The target is an Hpt domain-containing protein from Bacteroidota. Hpt domains are helical modules that relay phosphoryl groups in bacterial signalling.

Target sequence: MIVDLSYLRENTGNDPDVLRELAGIFISQVQELNQSMQESLKLRDWDQLARQAHKAKTTVAIMGLHGLAQKLKQLELDILSGKDEDLYAECVSAFLQTSQQAIDELHKLIPDLSLKNT

The site lies mostly on helices. It combines nonpolar side chains, including the target's Val18, Leu22, Ile25, Ala61 and Ile62, with polar and charged ones such as Asn11, Glu21, His54 and Lys57. The binder is an 83-residue miniprotein.

Starting sequence: MKFALYINVFAINKKLAKHAEDFKPALKNENYEKAKEFIRKAVIDVIKEAGEEIDEEEVDDLVDFLFEFYLRRYRRYIKKLLQ

Folding the sequences together gives this model.
Amino acid sequence: MIVDLSYLRENTGNDPDVLRELAGIFISQVQELNQSMQESLKLRDWDQLARQAHKAKTTVAIMGLHGLAQKLKQLELDILSGKDEDLYAECVSAFLQTSQQAIDELHKLIPDLSLKNT
Amino acid sequence: MKFALYINVFAINKKLAKHAEDFKPALKNENYEKAKEFIRKAVIDVIKEAGEEIDEEEVDDLVDFLFEFYLRRYRRYIKKLLQ
């Protein structure tokens, strides 16, 4: 399990509504990044991919996913320096797979996450 | 990574509450630049209290994320009360 619920509860002051809203924003942003990063890969738009990696880094770091944030920082740096271009798709795929695992864990840990009017 | 990993939304809420008379009207009047300025002050205060270095790019990113958070909560709550 890569989601640290104790970290998230502490950072939200043990307020379940705040926690649920932060998790909801994370899920929404990951879904948007999933589409936009794959489009940038297809178009070979490296400037956009670097910006998307930068945004993804912030998003996962706020949720306490520090290892994933470090990998996204490295991807951003590699793109900006023009290094390891042949690995970008694999790095994006790994980010999306790990982020999906985090989303699945959040749904298990926060029972009413999908229900906005509980 | 020197990212502000220990930024606590609860701590930011407490700092921002000290400016409620200015922050809430900024959101109400859709003065989003001013609303972000208050969020930025709160974020910087929390980072300084934690003894961490200020990184302007990381602060900007955090402010943008938190602005979406506060705007969503404000719109949902105030829309029900004020129409």

All structures and outcomes described here are computed, not measured. Each variant is made from the best design so far, called the incumbent, and compared with it.

## Variant 1: F10N and N13F

Predicted binding improves after F10N and N13F, both in the binder's first helix. Asn10 keeps the backbone hydrogen bond that Phe10 makes with the target's Asn11, and rests against that residue instead of Gly13. Binder Asn13 has no steady contact, whereas Phe13 reaches the target's Val18. Covering this nonpolar side chain plausibly helps, but the preceding binder loop also shifts its contacts, and neither replacement can be credited alone. The pair is carried forward.

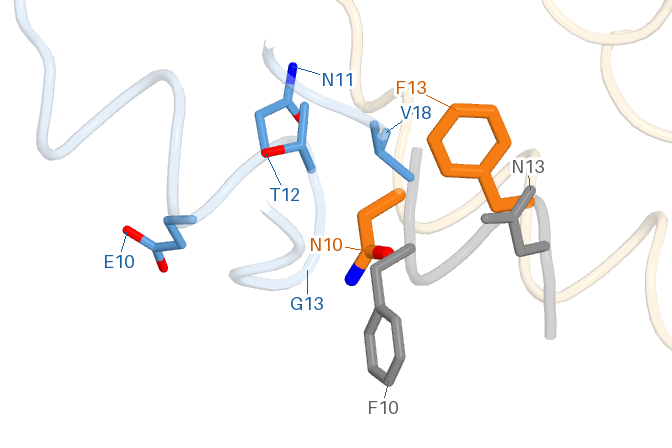
F10N and N13F beside target residues Asn11, Gly13 and Val18, with old side chains in gray, new ones in orange and the target's residues in blue. Throughout, dashed lines are the polar contacts of just the one model drawn; the description keeps to bonds found in a majority of the models.

## Variant 2: F69V

In the modelled complex, the F69V variant binds less favorably than the incumbent. Phe69, in the binder's third helix, spans the target's Val18, Glu21, Leu22 and Ile25. Valine reaches only Ile25, so it seems too small to cover the patch. Phe69 stays.

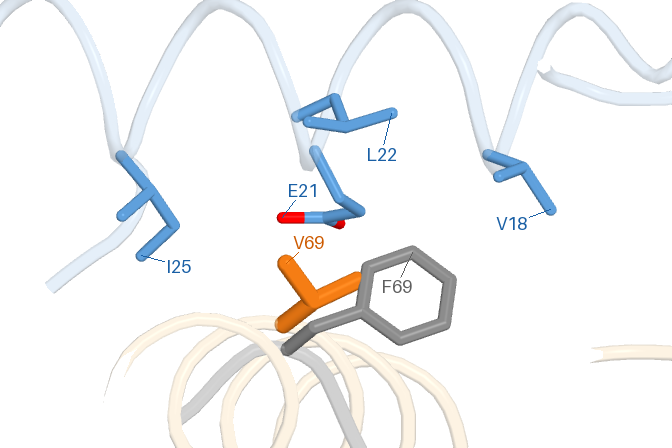
F69V with the target's Val18, Glu21, Leu22 and Ile25.

## Variant 3: M1S

With M1S, the binder is predicted to outperform the incumbent. Met1, at the binder's amino terminus, has no steady target contact in the incumbent, and serine only grazes the target's Lys73. So little contact does not explain the gain. Ser1 is carried forward.

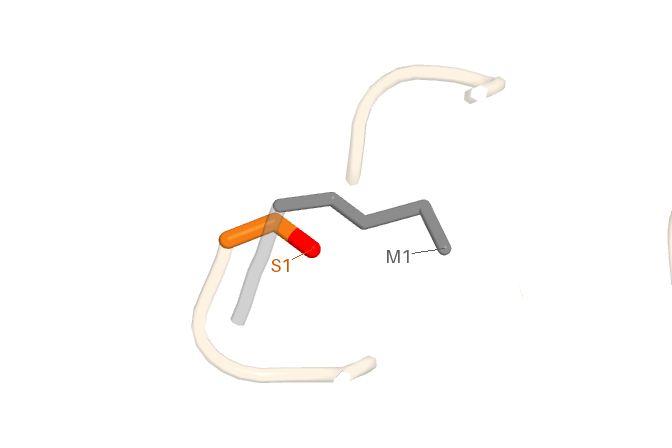
M1S, with no target residue close enough to be drawn.

## Variant 4: F69V with Ser1 in place

If F69V is engineered into the updated binder, the target is expected to find it a looser partner. Valine again retains only the contact with Ile25. New contacts elsewhere, from binder Val9 to target Asn11 and from binder Arg76 to target Lys116, apparently cannot make up for the missing ring.

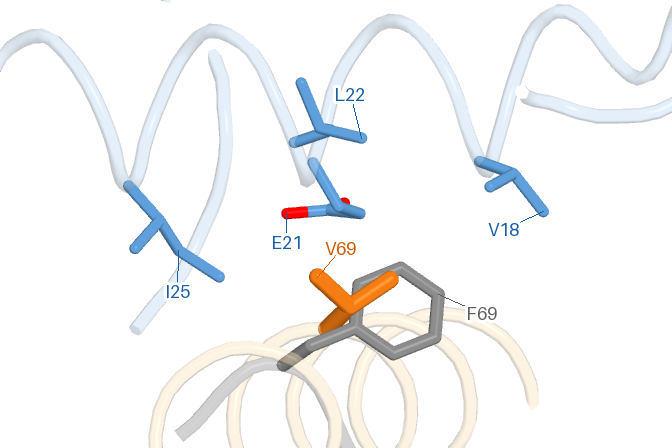
F69V beside the target's Val18, Glu21, Leu22 and Ile25.

## Variant 5: Y6R and F69V

Predicted binding deteriorates sharply after Y6R and F69V. In the binder's opening loop, Arg6 lies against the target's His66, as Tyr6 does. Val69 touches Leu22 and Ile25 but misses Val18 and Glu21, and binder Val9 loses the target's Ile62. The drop exceeds that for F69V alone, suggesting an added cost from Y6R, although that replacement is not tested by itself.

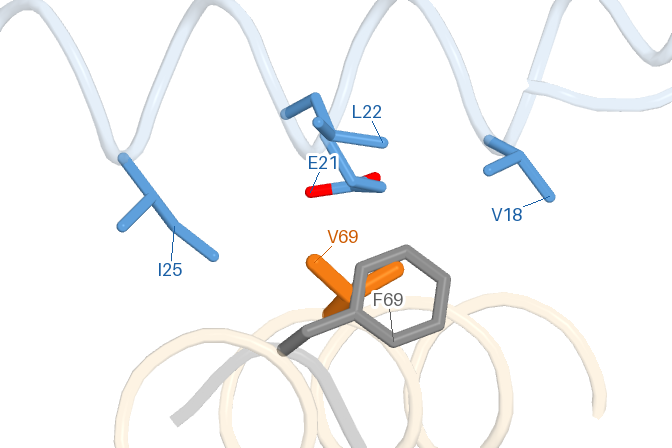
F69V in the double variant, with the target's Val18, Glu21, Leu22 and Ile25.

## Variant 6: V9G

The V9G variant is modelled to bind far less favorably than the incumbent. Val9, in the first helix, hydrogen-bonds through its backbone to the target's Asn11 and sets its side chain against Ile62. Glycine keeps the bond but loses the nonpolar contact. Its flexibility may also unsettle the helix.

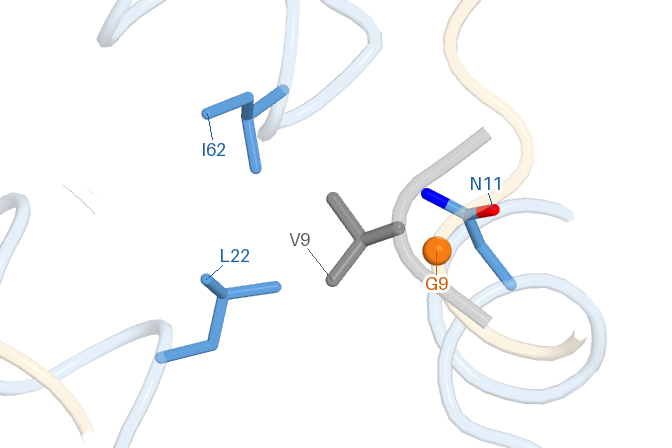
V9G with the target's Asn11, Leu22 and Ile62.

## Variant 7: I7V

With I7V, the binder is predicted to perform like the incumbent. Loop residue Ile7 lies against the target's Thr58, Ala61 and Ile62, with a backbone hydrogen bond to Asn11. Valine gives up Thr58, keeps the rest and adds a backbone bond to the target's Tyr7. Either branched side chain seems adequate, and Ile7 stays.

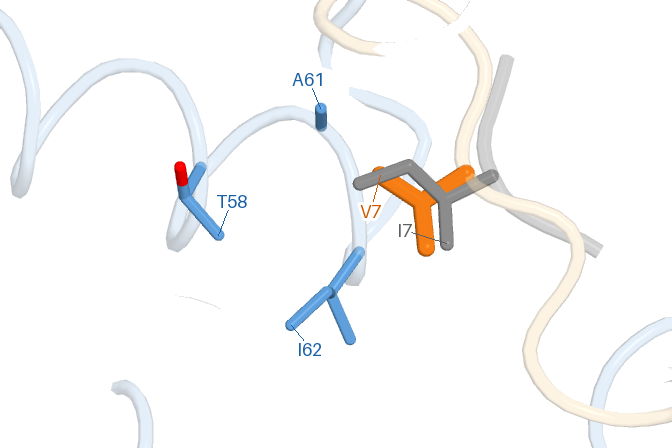
I7V with the target's Thr58, Ala61 and Ile62.

## Variant 8: E58D

If E58D is introduced, the target is expected to find the binder a tighter partner. Glu58, in the third helix, only brushes the target's His54 and Lys57. Aspartate forms a hydrogen bond with His54 and a salt bridge with Lys57, while binder Asn10 gains another backbone bond to target Asn11. The charge is unchanged, so the shorter side chain probably places its carboxylate better. Asp58 is carried forward.

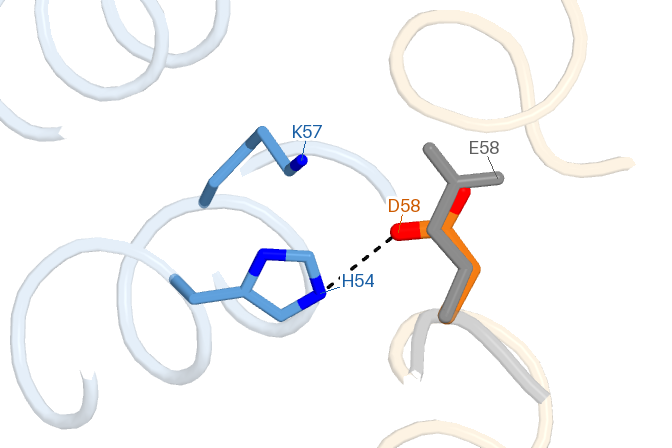
E58D with the target's His54 and Lys57.

## Variant 9: D55E

Predicted binding deteriorates after D55E. Neither acid makes steady target contact from this loop before the third helix. Elsewhere, binder Leu5 loses target Ala69, Val9 trades Ile62 for Asn11, and Asn10 loses a backbone bond to Asn11. Any effect is presumably indirect, and Asp55 stays.

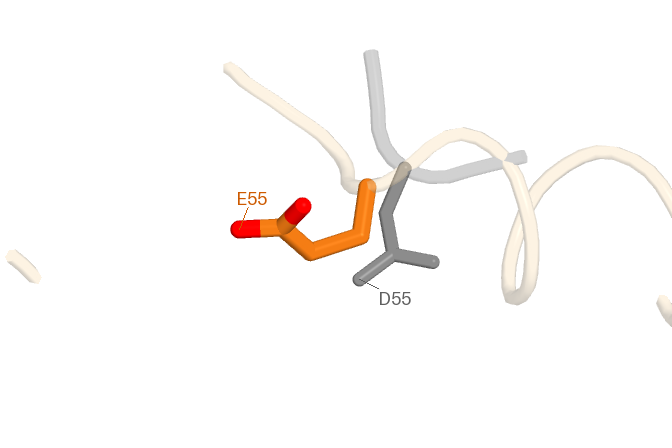
D55E, with no target residue near enough to be shown.

## Variant 10: R73L

In the modelled complex, the R73L variant binds far less favorably than the incumbent. Both side chains reach from the third helix to the target's Glu21, though binder Arg72 loses its contact with that residue and Asn10 loses a backbone bond to Asn11. Arg73 forms no steady salt bridge, but its positive charge may suit the acidic neighborhood of the target's Asp17 and Glu21.

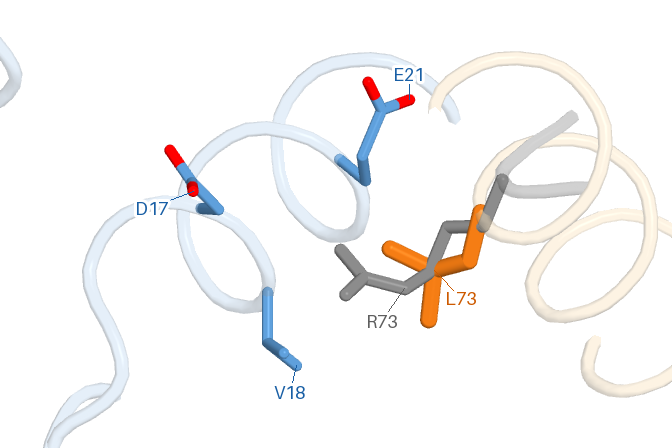
R73L with the target's Asp17, Val18 and Glu21.

## Variant 11: E57Q

With E57Q, the binder is predicted to match the incumbent. Glu57, in the third helix, rests on the target's His54, close to the like charge of Glu76. Glutamine keeps the contact and removes the charge, so any repulsion appears to cost little. Glu57 stays.

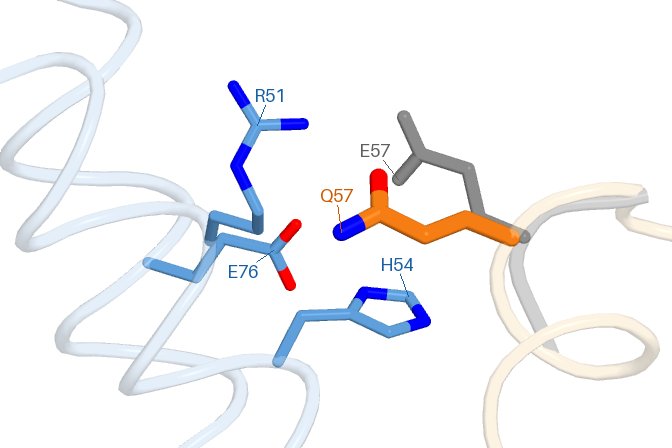
E57Q with the target's Arg51, His54 and Glu76.

## Variant 12: F13T

If F13T is introduced, the target is expected to find the binder a much looser partner. Threonine makes no steady contact where Phe13 covers the target's Val18, and several contacts of binder Leu5 and Val9 rearrange. Since asparagine also fails to reach Val18, this position seems to need a large nonpolar side chain.

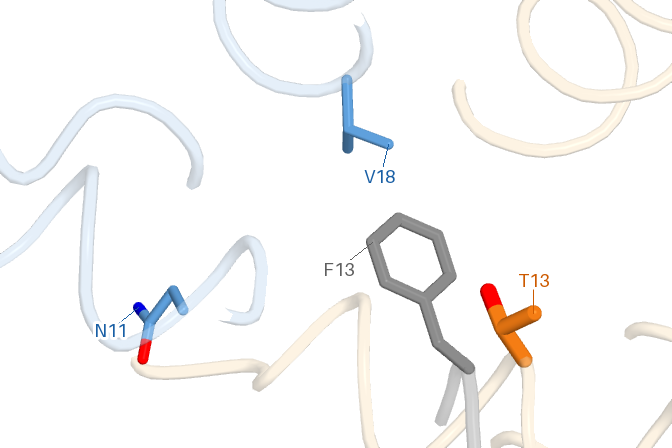
F13T with the target's Asn11 and Val18.

## Variant 13: F65M

Predicted binding deteriorates after F65M. Phe65, in the third helix, sits among the target's Leu22, Ile25, Gln29 and Ile62. Methionine keeps the others but loses Leu22. A flexible, narrow side chain probably fills this space less well than a ring, and Phe65 stays.

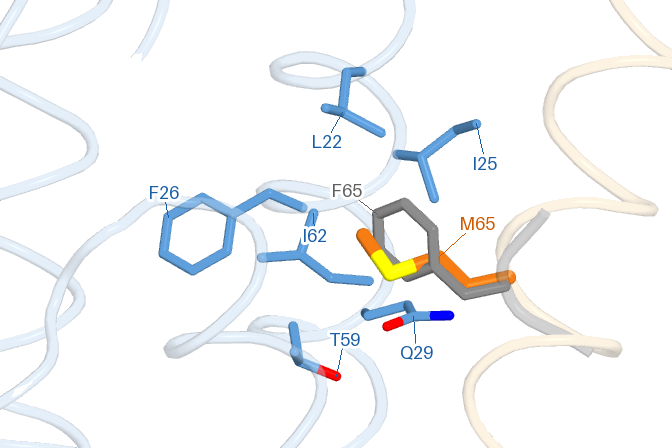
F65M with the target's Leu22, Ile25, Phe26, Gln29, Thr59 and Ile62.

## Variant 14: E57K

The E57K variant is modelled to bind about as favorably as the incumbent. Lysine still rests on the target's His54 and replaces the like-charge pairing with a salt bridge to Glu76. Surface salt bridges compete with water and often contribute little, which may be why charge matters so little here. Glu57 stays.

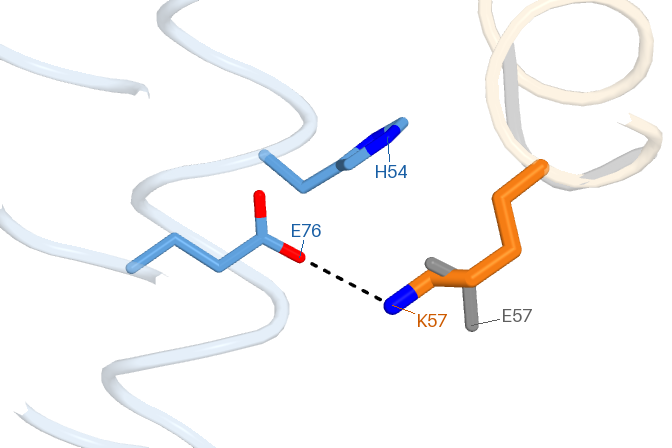
E57K with the target's His54 and Glu76.

## Variant 15: R73I

With R73I, the binder is predicted to fall far short of the incumbent. Isoleucine, like leucine, keeps the contact with the target's Glu21. Contacts alone therefore do not explain the drop, but both results fit a preference for a long, positive side chain beside this acid.

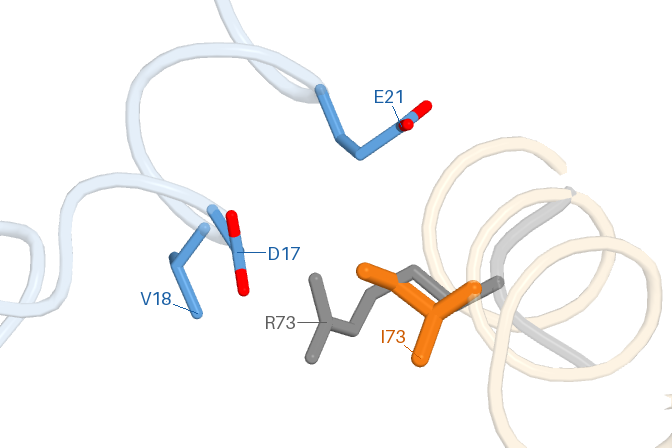
R73I with the target's Asp17, Val18 and Glu21.

## Variant 16: Y6N and D58P

If Y6N and D58P are introduced, the target is expected to find the binder a much looser partner. Asn6 only skims the target's His66, against which Tyr6 packs, and neighboring Leu5 and Ile7 also lose contacts. Pro58 gives up the hydrogen bond to His54 and the salt bridge to Lys57, and may strain the helix. The cost cannot be divided between the replacements.

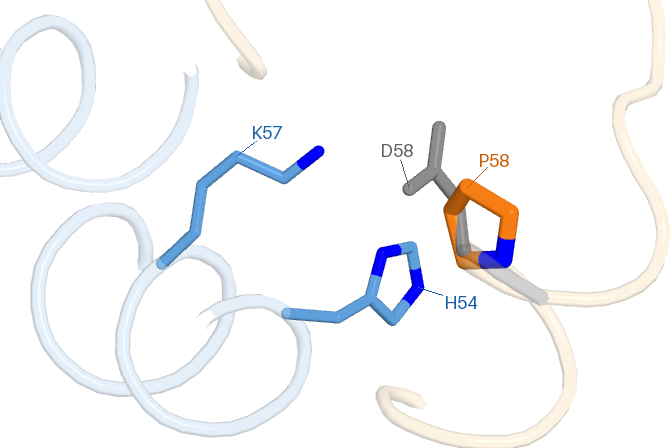
D58P with the target's His54 and Lys57.

## Variant 17: F69V and R76L

Predicted binding deteriorates after F69V and R76L. Val69 again reaches only the target's Ile25. Further along the helix, Leu76 scarcely meets Glu21, with which Arg76 forms a salt bridge. F69V alone gives a similar outcome, so the value of that bridge remains uncertain.

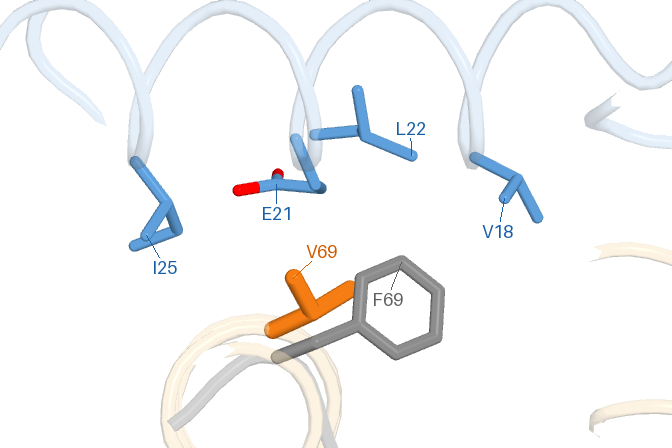
F69V in this pairing, with the target's Val18, Glu21, Leu22 and Ile25.

## Variant 18: K79H

In the modelled complex, the K79H variant binds about as favorably as the incumbent. Neither residue makes steady target contact from this position late in the third helix. Binder Asp58 gains a backbone bond to target His54 without evident benefit. Lys79 stays.

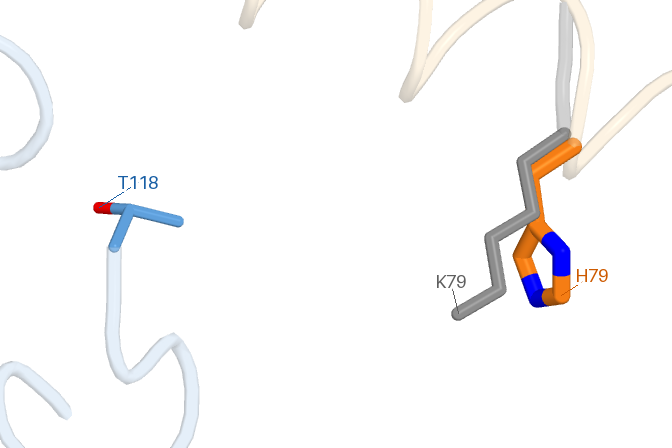
K79H with the target's Thr118.

## Variant 19: K41Q and E57Q

With K41Q and E57Q, the binder is predicted to perform like the incumbent. Position 41, in the second helix, has no steady target contact before or after. Gln57 again keeps the contact with the target's His54 while shedding the charge near Glu76. Neither replacement is kept.

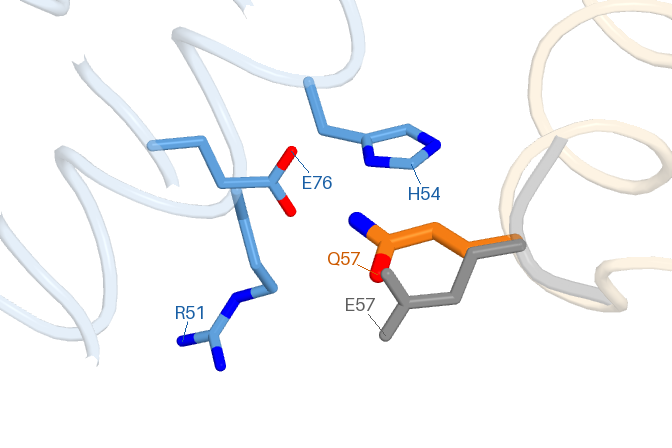
E57Q in the double variant, with the target's Arg51, His54 and Glu76.

## The final design

The best design overall is variant 8, carrying M1S, F10N, N13F and E58D. It is predicted to bind far better than the starting design, and its interface is modelled with confidence.

Final sequence: SKFALYINVNAIFKKLAKHAEDFKPALKNENYEKAKEFIRKAVIDVIKEAGEEIDEEDVDDLVDFLFEFYLRRYRRYIKKLLQ

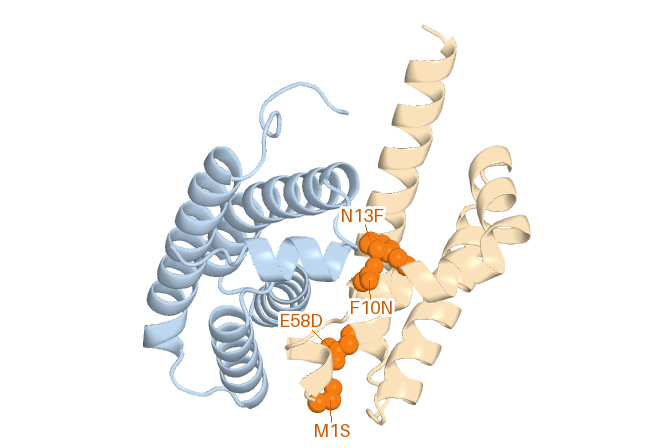
The whole final complex, with the target in pale blue, the binder in pale orange and the side chains that differ from the start as orange spheres.

## What this target wants from a binder

The predictions favor broad nonpolar coverage of the target's Val18, Leu22, Ile25 and Ile62. Binder Phe13, Phe65 and Phe69 supply it with large rings, supported by Val9 and by isoleucine or valine at position 7. The backbone at binder positions 7, 9 and 10 hydrogen-bonds to the target's Asn11.

Around this core, the predictions favor a short acid at binder position 58, facing the target's His54 and Lys57, and arginine at position 73, beside Glu21. Binder Tyr6 and Arg76 are sensible to retain, although neither is tested alone. Ser1 and Asp55 are preferred for reasons their own contacts do not reveal, while positions 41, 57 and 79 tolerate the replacements tried.

The changes to avoid, on these predictions, are shrinking Val9 or the interface rings, putting an aliphatic residue in place of Arg73, and changing Tyr6 together with another interface residue.